# Minibinder variants against ribosomal protein uS17

The target was small ribosomal subunit protein uS17 from the Terrabacteria group.

Target sequence: MTFENRNNRKTLTGKVVSAQKTQKTIIVEVDRYKKHLLYGKRFKKTKRYAVHDEAQVAKVNDMVMIMETRPLSKTKHFRLYQVLSTASDVEKEAK

Starting binder: SPKLRRIIRKVREIAQEDDLFVIYQRLRELIREAEREGLRPEVIRILRITLRLFIKYGQDASEILQELIERLERIEAEDQ

Predicted starting complex, target first:
């Protein structure tokens, strides 16, 4: 059975934590905020994904959107979709 | 204020989107609209914080947008 991602194509946001230039692969850390936990308690769930960056545009510390795709390798099932912000953009908060 | 009510209505529309990138683009566009319309700095700040949370926690977008709506509605009610 072939995986089809028509209506269920998973899109995630996360932070680039490494870029492997020779493999066109970035490692993206994806966080969840478990808001429905008890008051004063927060459970952060972090998962790392190997993500294909064909154009090699993503840099370490960029916030990116990744999209599930057909397996590109045994461990690489995501492709870079968009770069959402750079590290300098993340520091703009007051205005 | 009619400007804030329009912004709230647009956030509700954005919350119906299924595509995270469309939500991202529309939130950015909404912030620029709010700035052009001269909404209070408090409203602009809340919108910008919401965008940062969305970028960081995109899987939790529906919860983030619902909280934005509730905060904006509270501000609107206080303006009465």
């Amino acid at each position: 059975m072939t995986f089809e991602n028509r209506n269920n194509r998973k899109t995630l946001t996360g932070k680039v934590v490494s870029a492997q230039k020779t493999q066109k692969t970035i490692i993206v850390e994806v966080d969840r905020y478990k808001k429905h936990l008890l008051y004063g308690k927060r459970f952060k769930k972090t998962k790392r994904y190997a993500v294909h960056d064909e154009a090699q545009v993503a840099k370490v510390n960029d916030m990116v959107m990744i999209m599930e795709t057909r397996p590109l390798s045994k461990t690489k099932h995501f492709r870079l979709y968009q770069v959402l912000s750079t590290a300098s953009d993340v520091e703009k908060e007051a205005k | 204020s009619p400007k804030l009510r329009r912004i709230i209505r647009k956030v509700r529309e954005i919350a119906q989107e299924d595509d995270l990138f469309v939500i991202y683009q529309r939130l950015r566009e909404l912030i620029r609209e709010a700035e052009r319309e001269g909404l209070r700095p408090e409203v602009i700040r809340i919108l910008r914080i919401t965008l940062r949370l969305f970028i960081k926690y995109g899987q939790d977008a529906s919860e983030i947008l619902q909280e934005l709506i509730e905060r904006l509605e509270r501000i609107e009610a206080e303006d009465q």

All structures here were computed, and every statement about binding is a prediction from a modelled interface, not a measurement.

## 1. Y24L and R48L

With Y24L and R48L, the binder was predicted to bind far more weakly. Y24, in binder helix 2, had rested against target L84 and hydrogen-bonded to its backbone, whereas R48 in helix 3 had no stable partner. Leucine cannot form that side-chain bond, making Y24L the likelier cause, although the variant could not be placed reliably on the target. The starting design remained the running best.

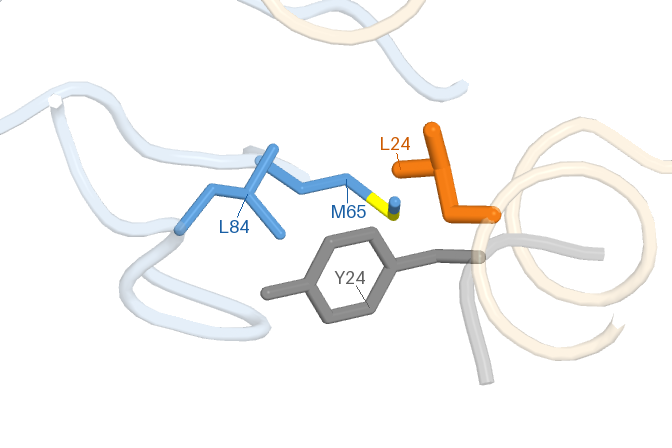
Y24L beside target M65 and L84, with the old side chain gray, the new one orange and target residues blue. Here and below, any dashes link polar atoms that lie close in one sampled model; the text goes by what most predictions agree on, which may be fewer bonds.

## 2. L20V and Y57N

The modelled interface deteriorated sharply with L20V and Y57N. Binder L20 in helix 2 had covered target T11 and M65, while Y57, in the loop after helix 3, lay along target D31, R32 and Y33. Both replacements were smaller and may have left those surfaces uncovered, but no dependable binding mode emerged to check this.

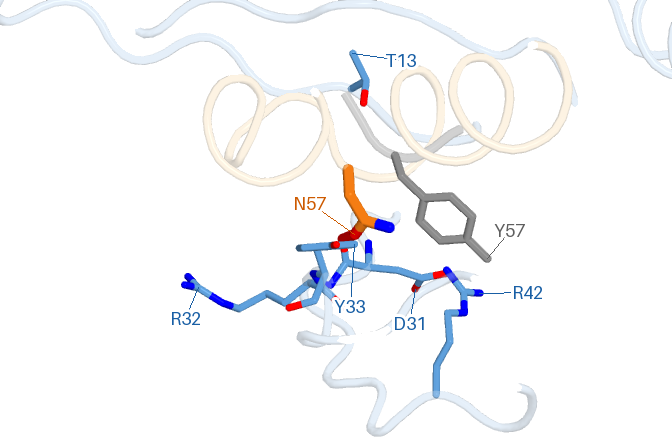
Y57N near target D31, R32 and Y33.

## 3. G58L and D60T

Combining G58L with D60T was far inferior by the score. In the binder loop, G58 had made a backbone hydrogen bond to target T13. D60 had formed a salt bridge with target R32 and a hydrogen bond to the Y33 backbone. Leucine could have crowded the turn, and threonine removed the charge, but the docking was too uncertain to distinguish these explanations.

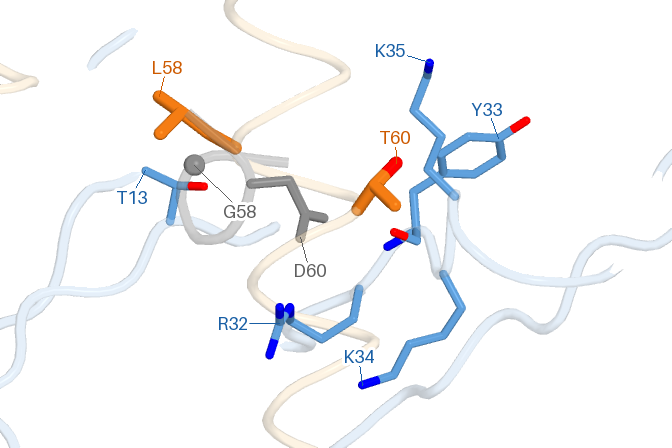
G58L and D60T, superimposed on the earlier design's pose, near target T13, R32 and Y33.

## 4. Y24N and E63L

Y24N and E63L together were predicted to weaken binding. Binder E63, in helix 4, had only brushed target Y33, so shrinking Y24 was the more plausible cause. Asparagine can hydrogen-bond, but offers little of the ring's reach or surface toward target L84. The variant's position on the target was again unresolved.

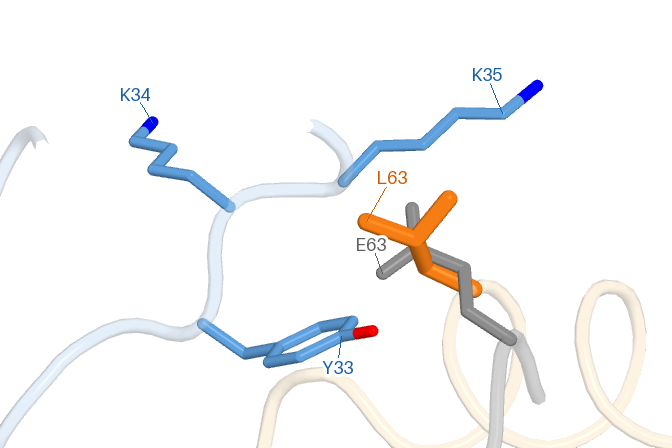
E63L beside target Y33, K34 and K35.

## 5. E63G and E67D

E63G with E67D left the score essentially unchanged. These helix 4 positions gave up their faint contacts with target Y33 and K35, respectively. Elsewhere, binder D19 and Q59 gained hydrogen bonds to target Y81 and the T13 backbone, and binder F54 met target M65. The rearrangement brought no net benefit, and neither change was kept.

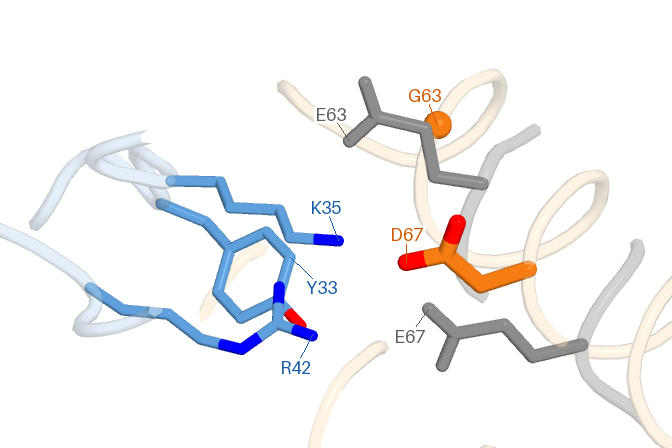
E63G and E67D near target Y33, K35 and R42.

## 6. R48E and K56M

Predicted binding stayed about the same with R48E and K56M, both in helix 3. Binder position 48 still lacked a consistent partner, and methionine at 56 grazed target T13, D31 and M63 just as lysine had. Neither positive charge appeared important in this setting, and the starting design stayed the running best.

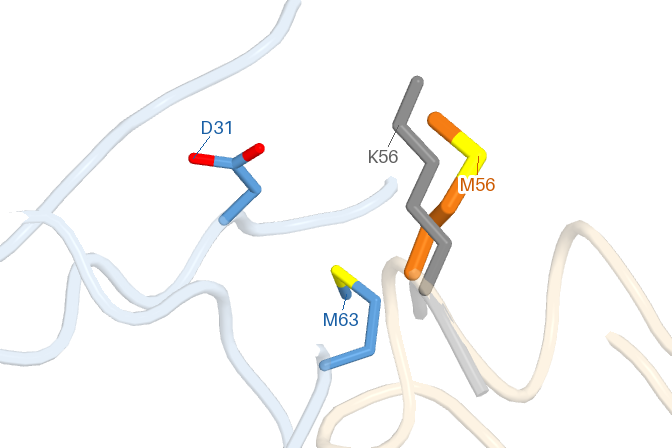
K56M next to target D31 and M63.

## 7. R52M and K56R

The variant carrying R52M and K56R was predicted to bind more tightly and became the running best. The contacts did not explain the gain. Binder position 52, in helix 3, still only skimmed target E93, and position 56 remained at the fringe of target T13, D31 and M63. Both changes were carried forward.

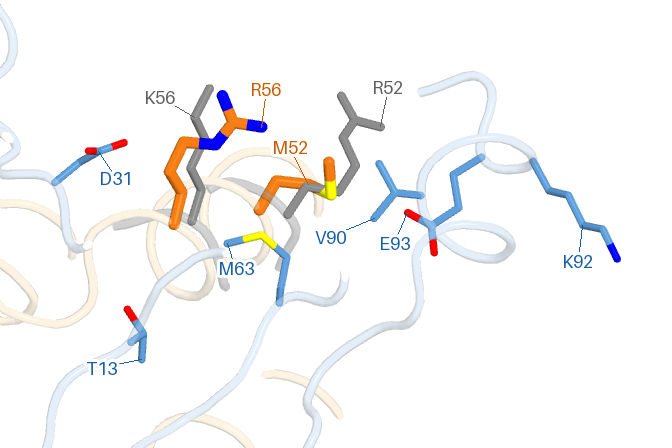
R52M and K56R near target T13, D31, M63 and E93.

## 8. Y24W and E67D

Y24W and E67D improved the modelled interface, and both joined the running best. Binder W24 gave up tyrosine's hydrogen bond to the target backbone but lay across Q82 as well as L84, which binder F21 ceased to contact. Binder E67 had been hydrogen-bonded to target Y33 in the preceding model; D67 hardly reached it, while binder L53 now packed against that ring.

Taken with the leucine and asparagine variants, this suggested that a broad aromatic surface mattered more at position 24 than the hydrogen bond. E67D had already appeared in a neutral pair, which pointed toward tryptophan without isolating its effect.

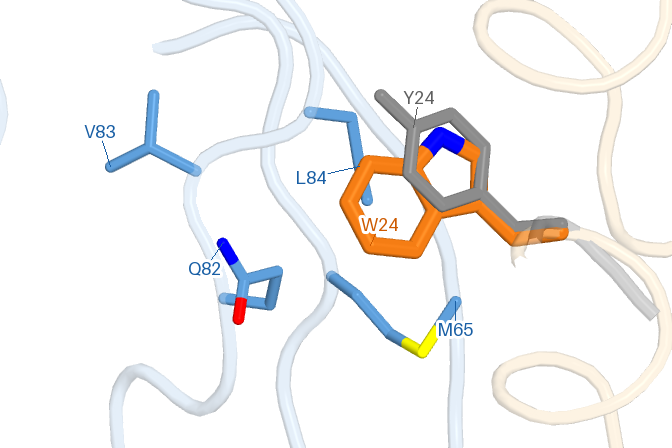
Y24W against target Q82 and L84.

## 9. L20Q and D60E

A large deterioration of the modelled interface followed L20Q and D60E, with no convincing docked arrangement. Glutamine put a polar group where binder L20 had covered target T11 and M65. Glutamate retained the charge of binder D60, but its extra methylene may have spoiled the fit to target R32 and the Y33 backbone. Either change could have been responsible.

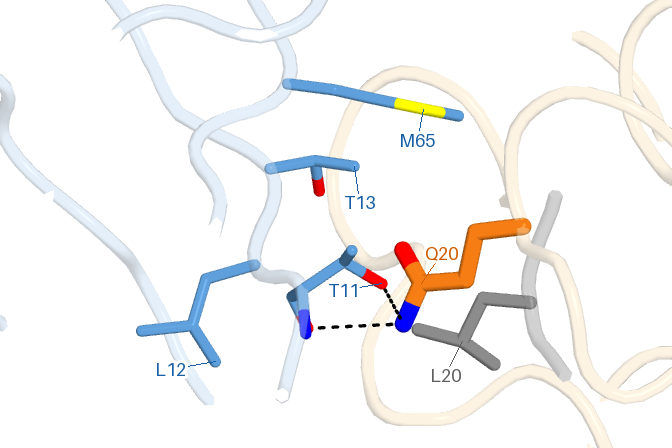
L20Q near target T11 and M65.

## 10. I55L and D60S

I55L plus D60S was predicted to bind much more weakly. In helix 3, binder L55 preserved isoleucine's backbone hydrogen bond to target T13 and its packing against M63 and L84. Binder S60, however, lost both the salt bridge to target R32 and the bond to the Y33 backbone, making it the stronger suspect.

Binder L53 and E63 also left target Y33, and binder L20 left target T11. Binder M52 gained contact with target E93, but binder R56 came near the like charge of target K15.

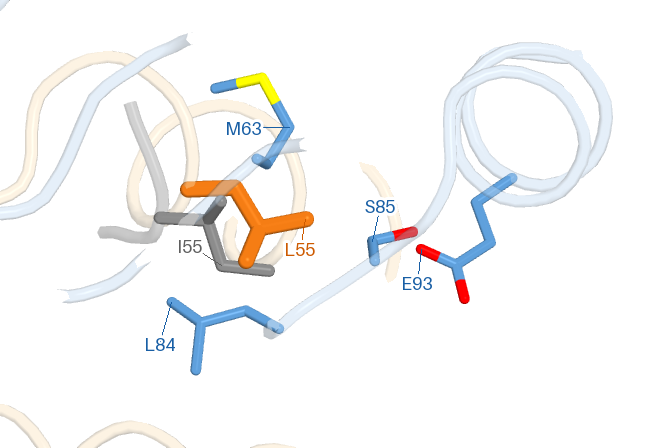
I55L beside target M63, L84 and S85.

## 11. R56D and D60N

By the score, R56D with D60N was greatly inferior. Binder R56 had been lying against target M63, and aspartate substituted a short, negative side chain close to target D31. Asparagine at binder position 60 removed the charge that paired with target R32. Both were plausible electrostatic penalties, though the model gave no trustworthy placement.

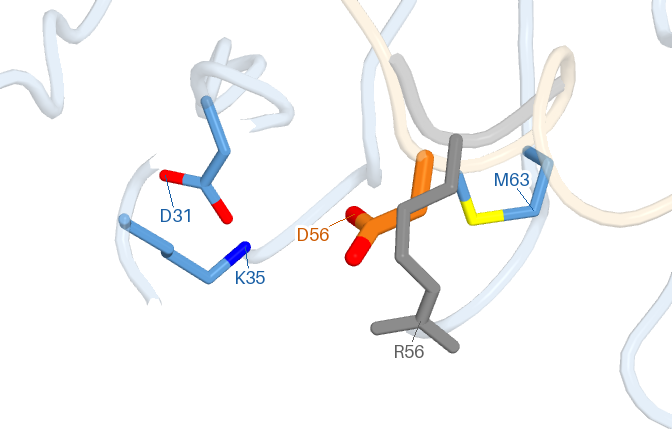
R56D, superimposed on the earlier design's pose, near target D31 and M63.

## 12. F21V and D60N

The modelled interface deteriorated with F21V and D60N. In helix 2, binder V21 still touched target M65 and Y81 but no longer reached Q82. Binder N60 kept its packing and its hydrogen bond to the target Y33 backbone, yet lost the salt bridge to R32. Binder L53 and E63 slipped off target Y33, and binder Y57 off target R32. Retaining aspartate's shape may have preserved part of the loop's fit.

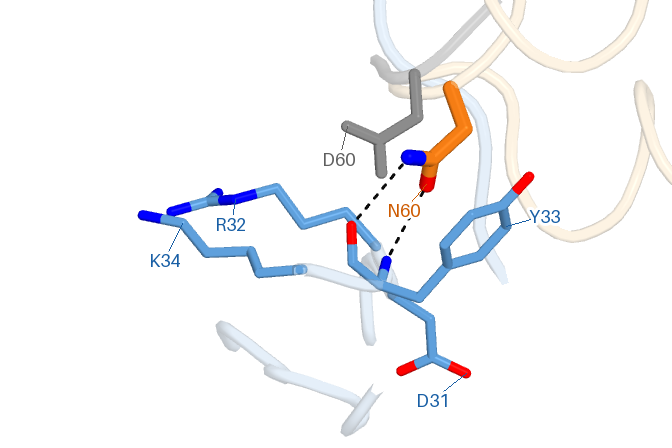
D60N beside target R32 and Y33.

## 13. F21N and G58T

Much weaker binding was predicted for F21N with G58T. Asparagine replaced the binder ring that had spanned target M65, Y81 and Q82. Threonine added a branched side chain where the binder backbone bonded to target T13. Lost hydrophobic packing and a strained loop were both possible, but the complex was too poorly defined to tell.

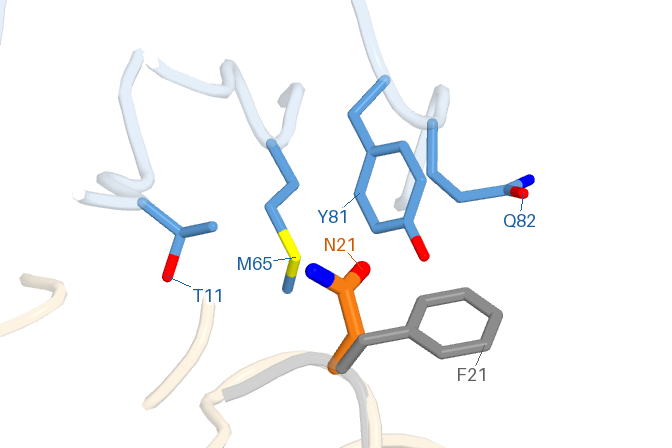
F21N, superimposed on the earlier design's pose, near target M65, Y81 and Q82.

## 14. Y57E and D60S

The Y57E and D60S variant was far inferior by the score and found no reliable orientation. Binder position 57 exchanged its ring for a negative charge near target D31, while position 60 lost the carboxylate facing target R32. Together they probably undermined the loop's hold on target D31 through Y33.

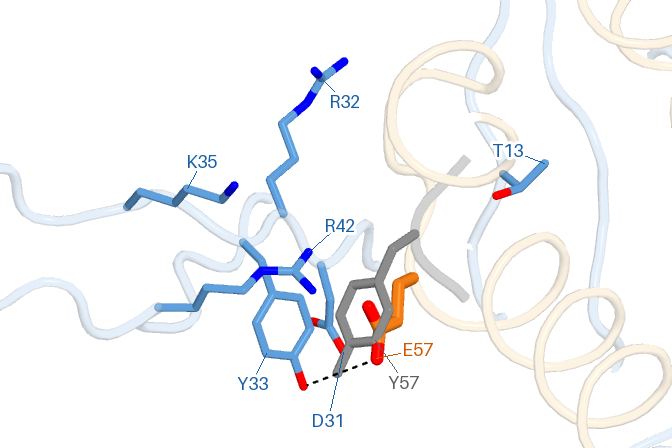
Y57E near target D31, R32 and Y33.

## 15. E29A and I55M

With E29A and I55M, the binder was predicted to bind more tightly, giving a new running best. Binder position 29, in helix 2, made no lasting target contact before or after. Binder M55 kept the backbone bond to target T13 and the packing on M63 and L84, and extended to S85.

Binder F54 added another backbone bond to target T13, while binder R56 settled against target K15 and formed a salt bridge with the target's own E29. Methionine's longer, flexible chain may have allowed this seating, although E29A could also have contributed.

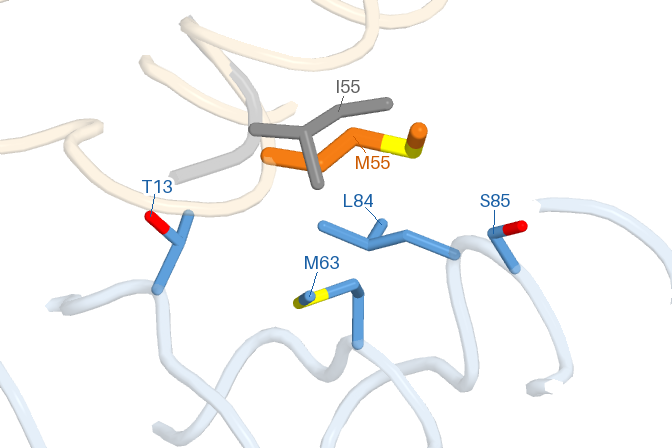
I55M against target T13, M63, L84 and S85.

## 16. R56K and D60S

R56K and D60S made the modelled interface deteriorate severely, and neither was kept. Binder K56 still touched target M63 but lost K15 and the salt bridge to target E29. Binder S60 held only the hydrogen bond to the target Y33 backbone. Binder L53 also left target Y33, and binder D67 lost a salt bridge with target K34. Since every variant containing D60S had fared much worse, lysine's share was uncertain.

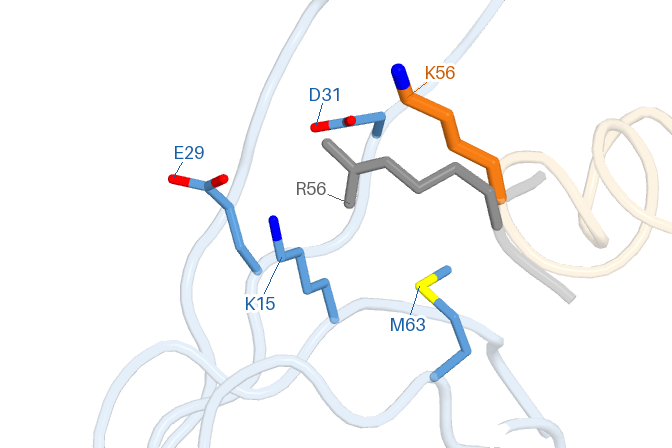
R56K near target K15, E29 and M63.

## What the predictions favor on uS17

The best design overall was variant 15, carrying Y24W, E29A, R52M, I55M, K56R and E67D. It was far superior to the start by the score, with a confidently modelled interface.

Final binder: SPKLRRIIRKVREIAQEDDLFVIWQRLRALIREAEREGLRPEVIRILRITLMLFMRYGQDASEILQDLIERLERIEAEDQ

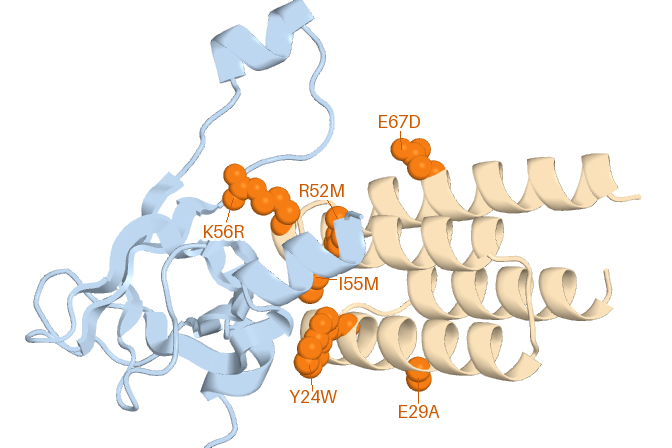
The final complex, with the target pale blue, the binder pale orange and side chains that differ from the start as orange spheres.

The predictions favored large hydrophobic side chains over the target's strands: binder L20 on target T11 and M65, binder F21 on target M65, Y81 and Q82, and binder W24 on target Q82 and L84. Methionine suited binder position 55, against target M63, L84 and S85. The backbones of binder F54, M55 and G58 all bonded to target T13.

Along the target's D31 to K34 loop, they favored an aromatic ring at binder position 57, glycine at 58 and aspartate at 60, paired with target R32. Binder L53, E63 and I64 surrounded target Y33. Binder R56, D67 and R48 formed salt bridges with target E29, K34 and E93, respectively, although these pairings appeared only as the design evolved.

Changes were always tested in pairs, so individual preferences remain inferences. The predictions argued against smaller or more polar residues at binder positions 20, 21, 24 and 57, and against bulk at 58. Most consistently, they disfavored replacing D60, even with glutamate or asparagine.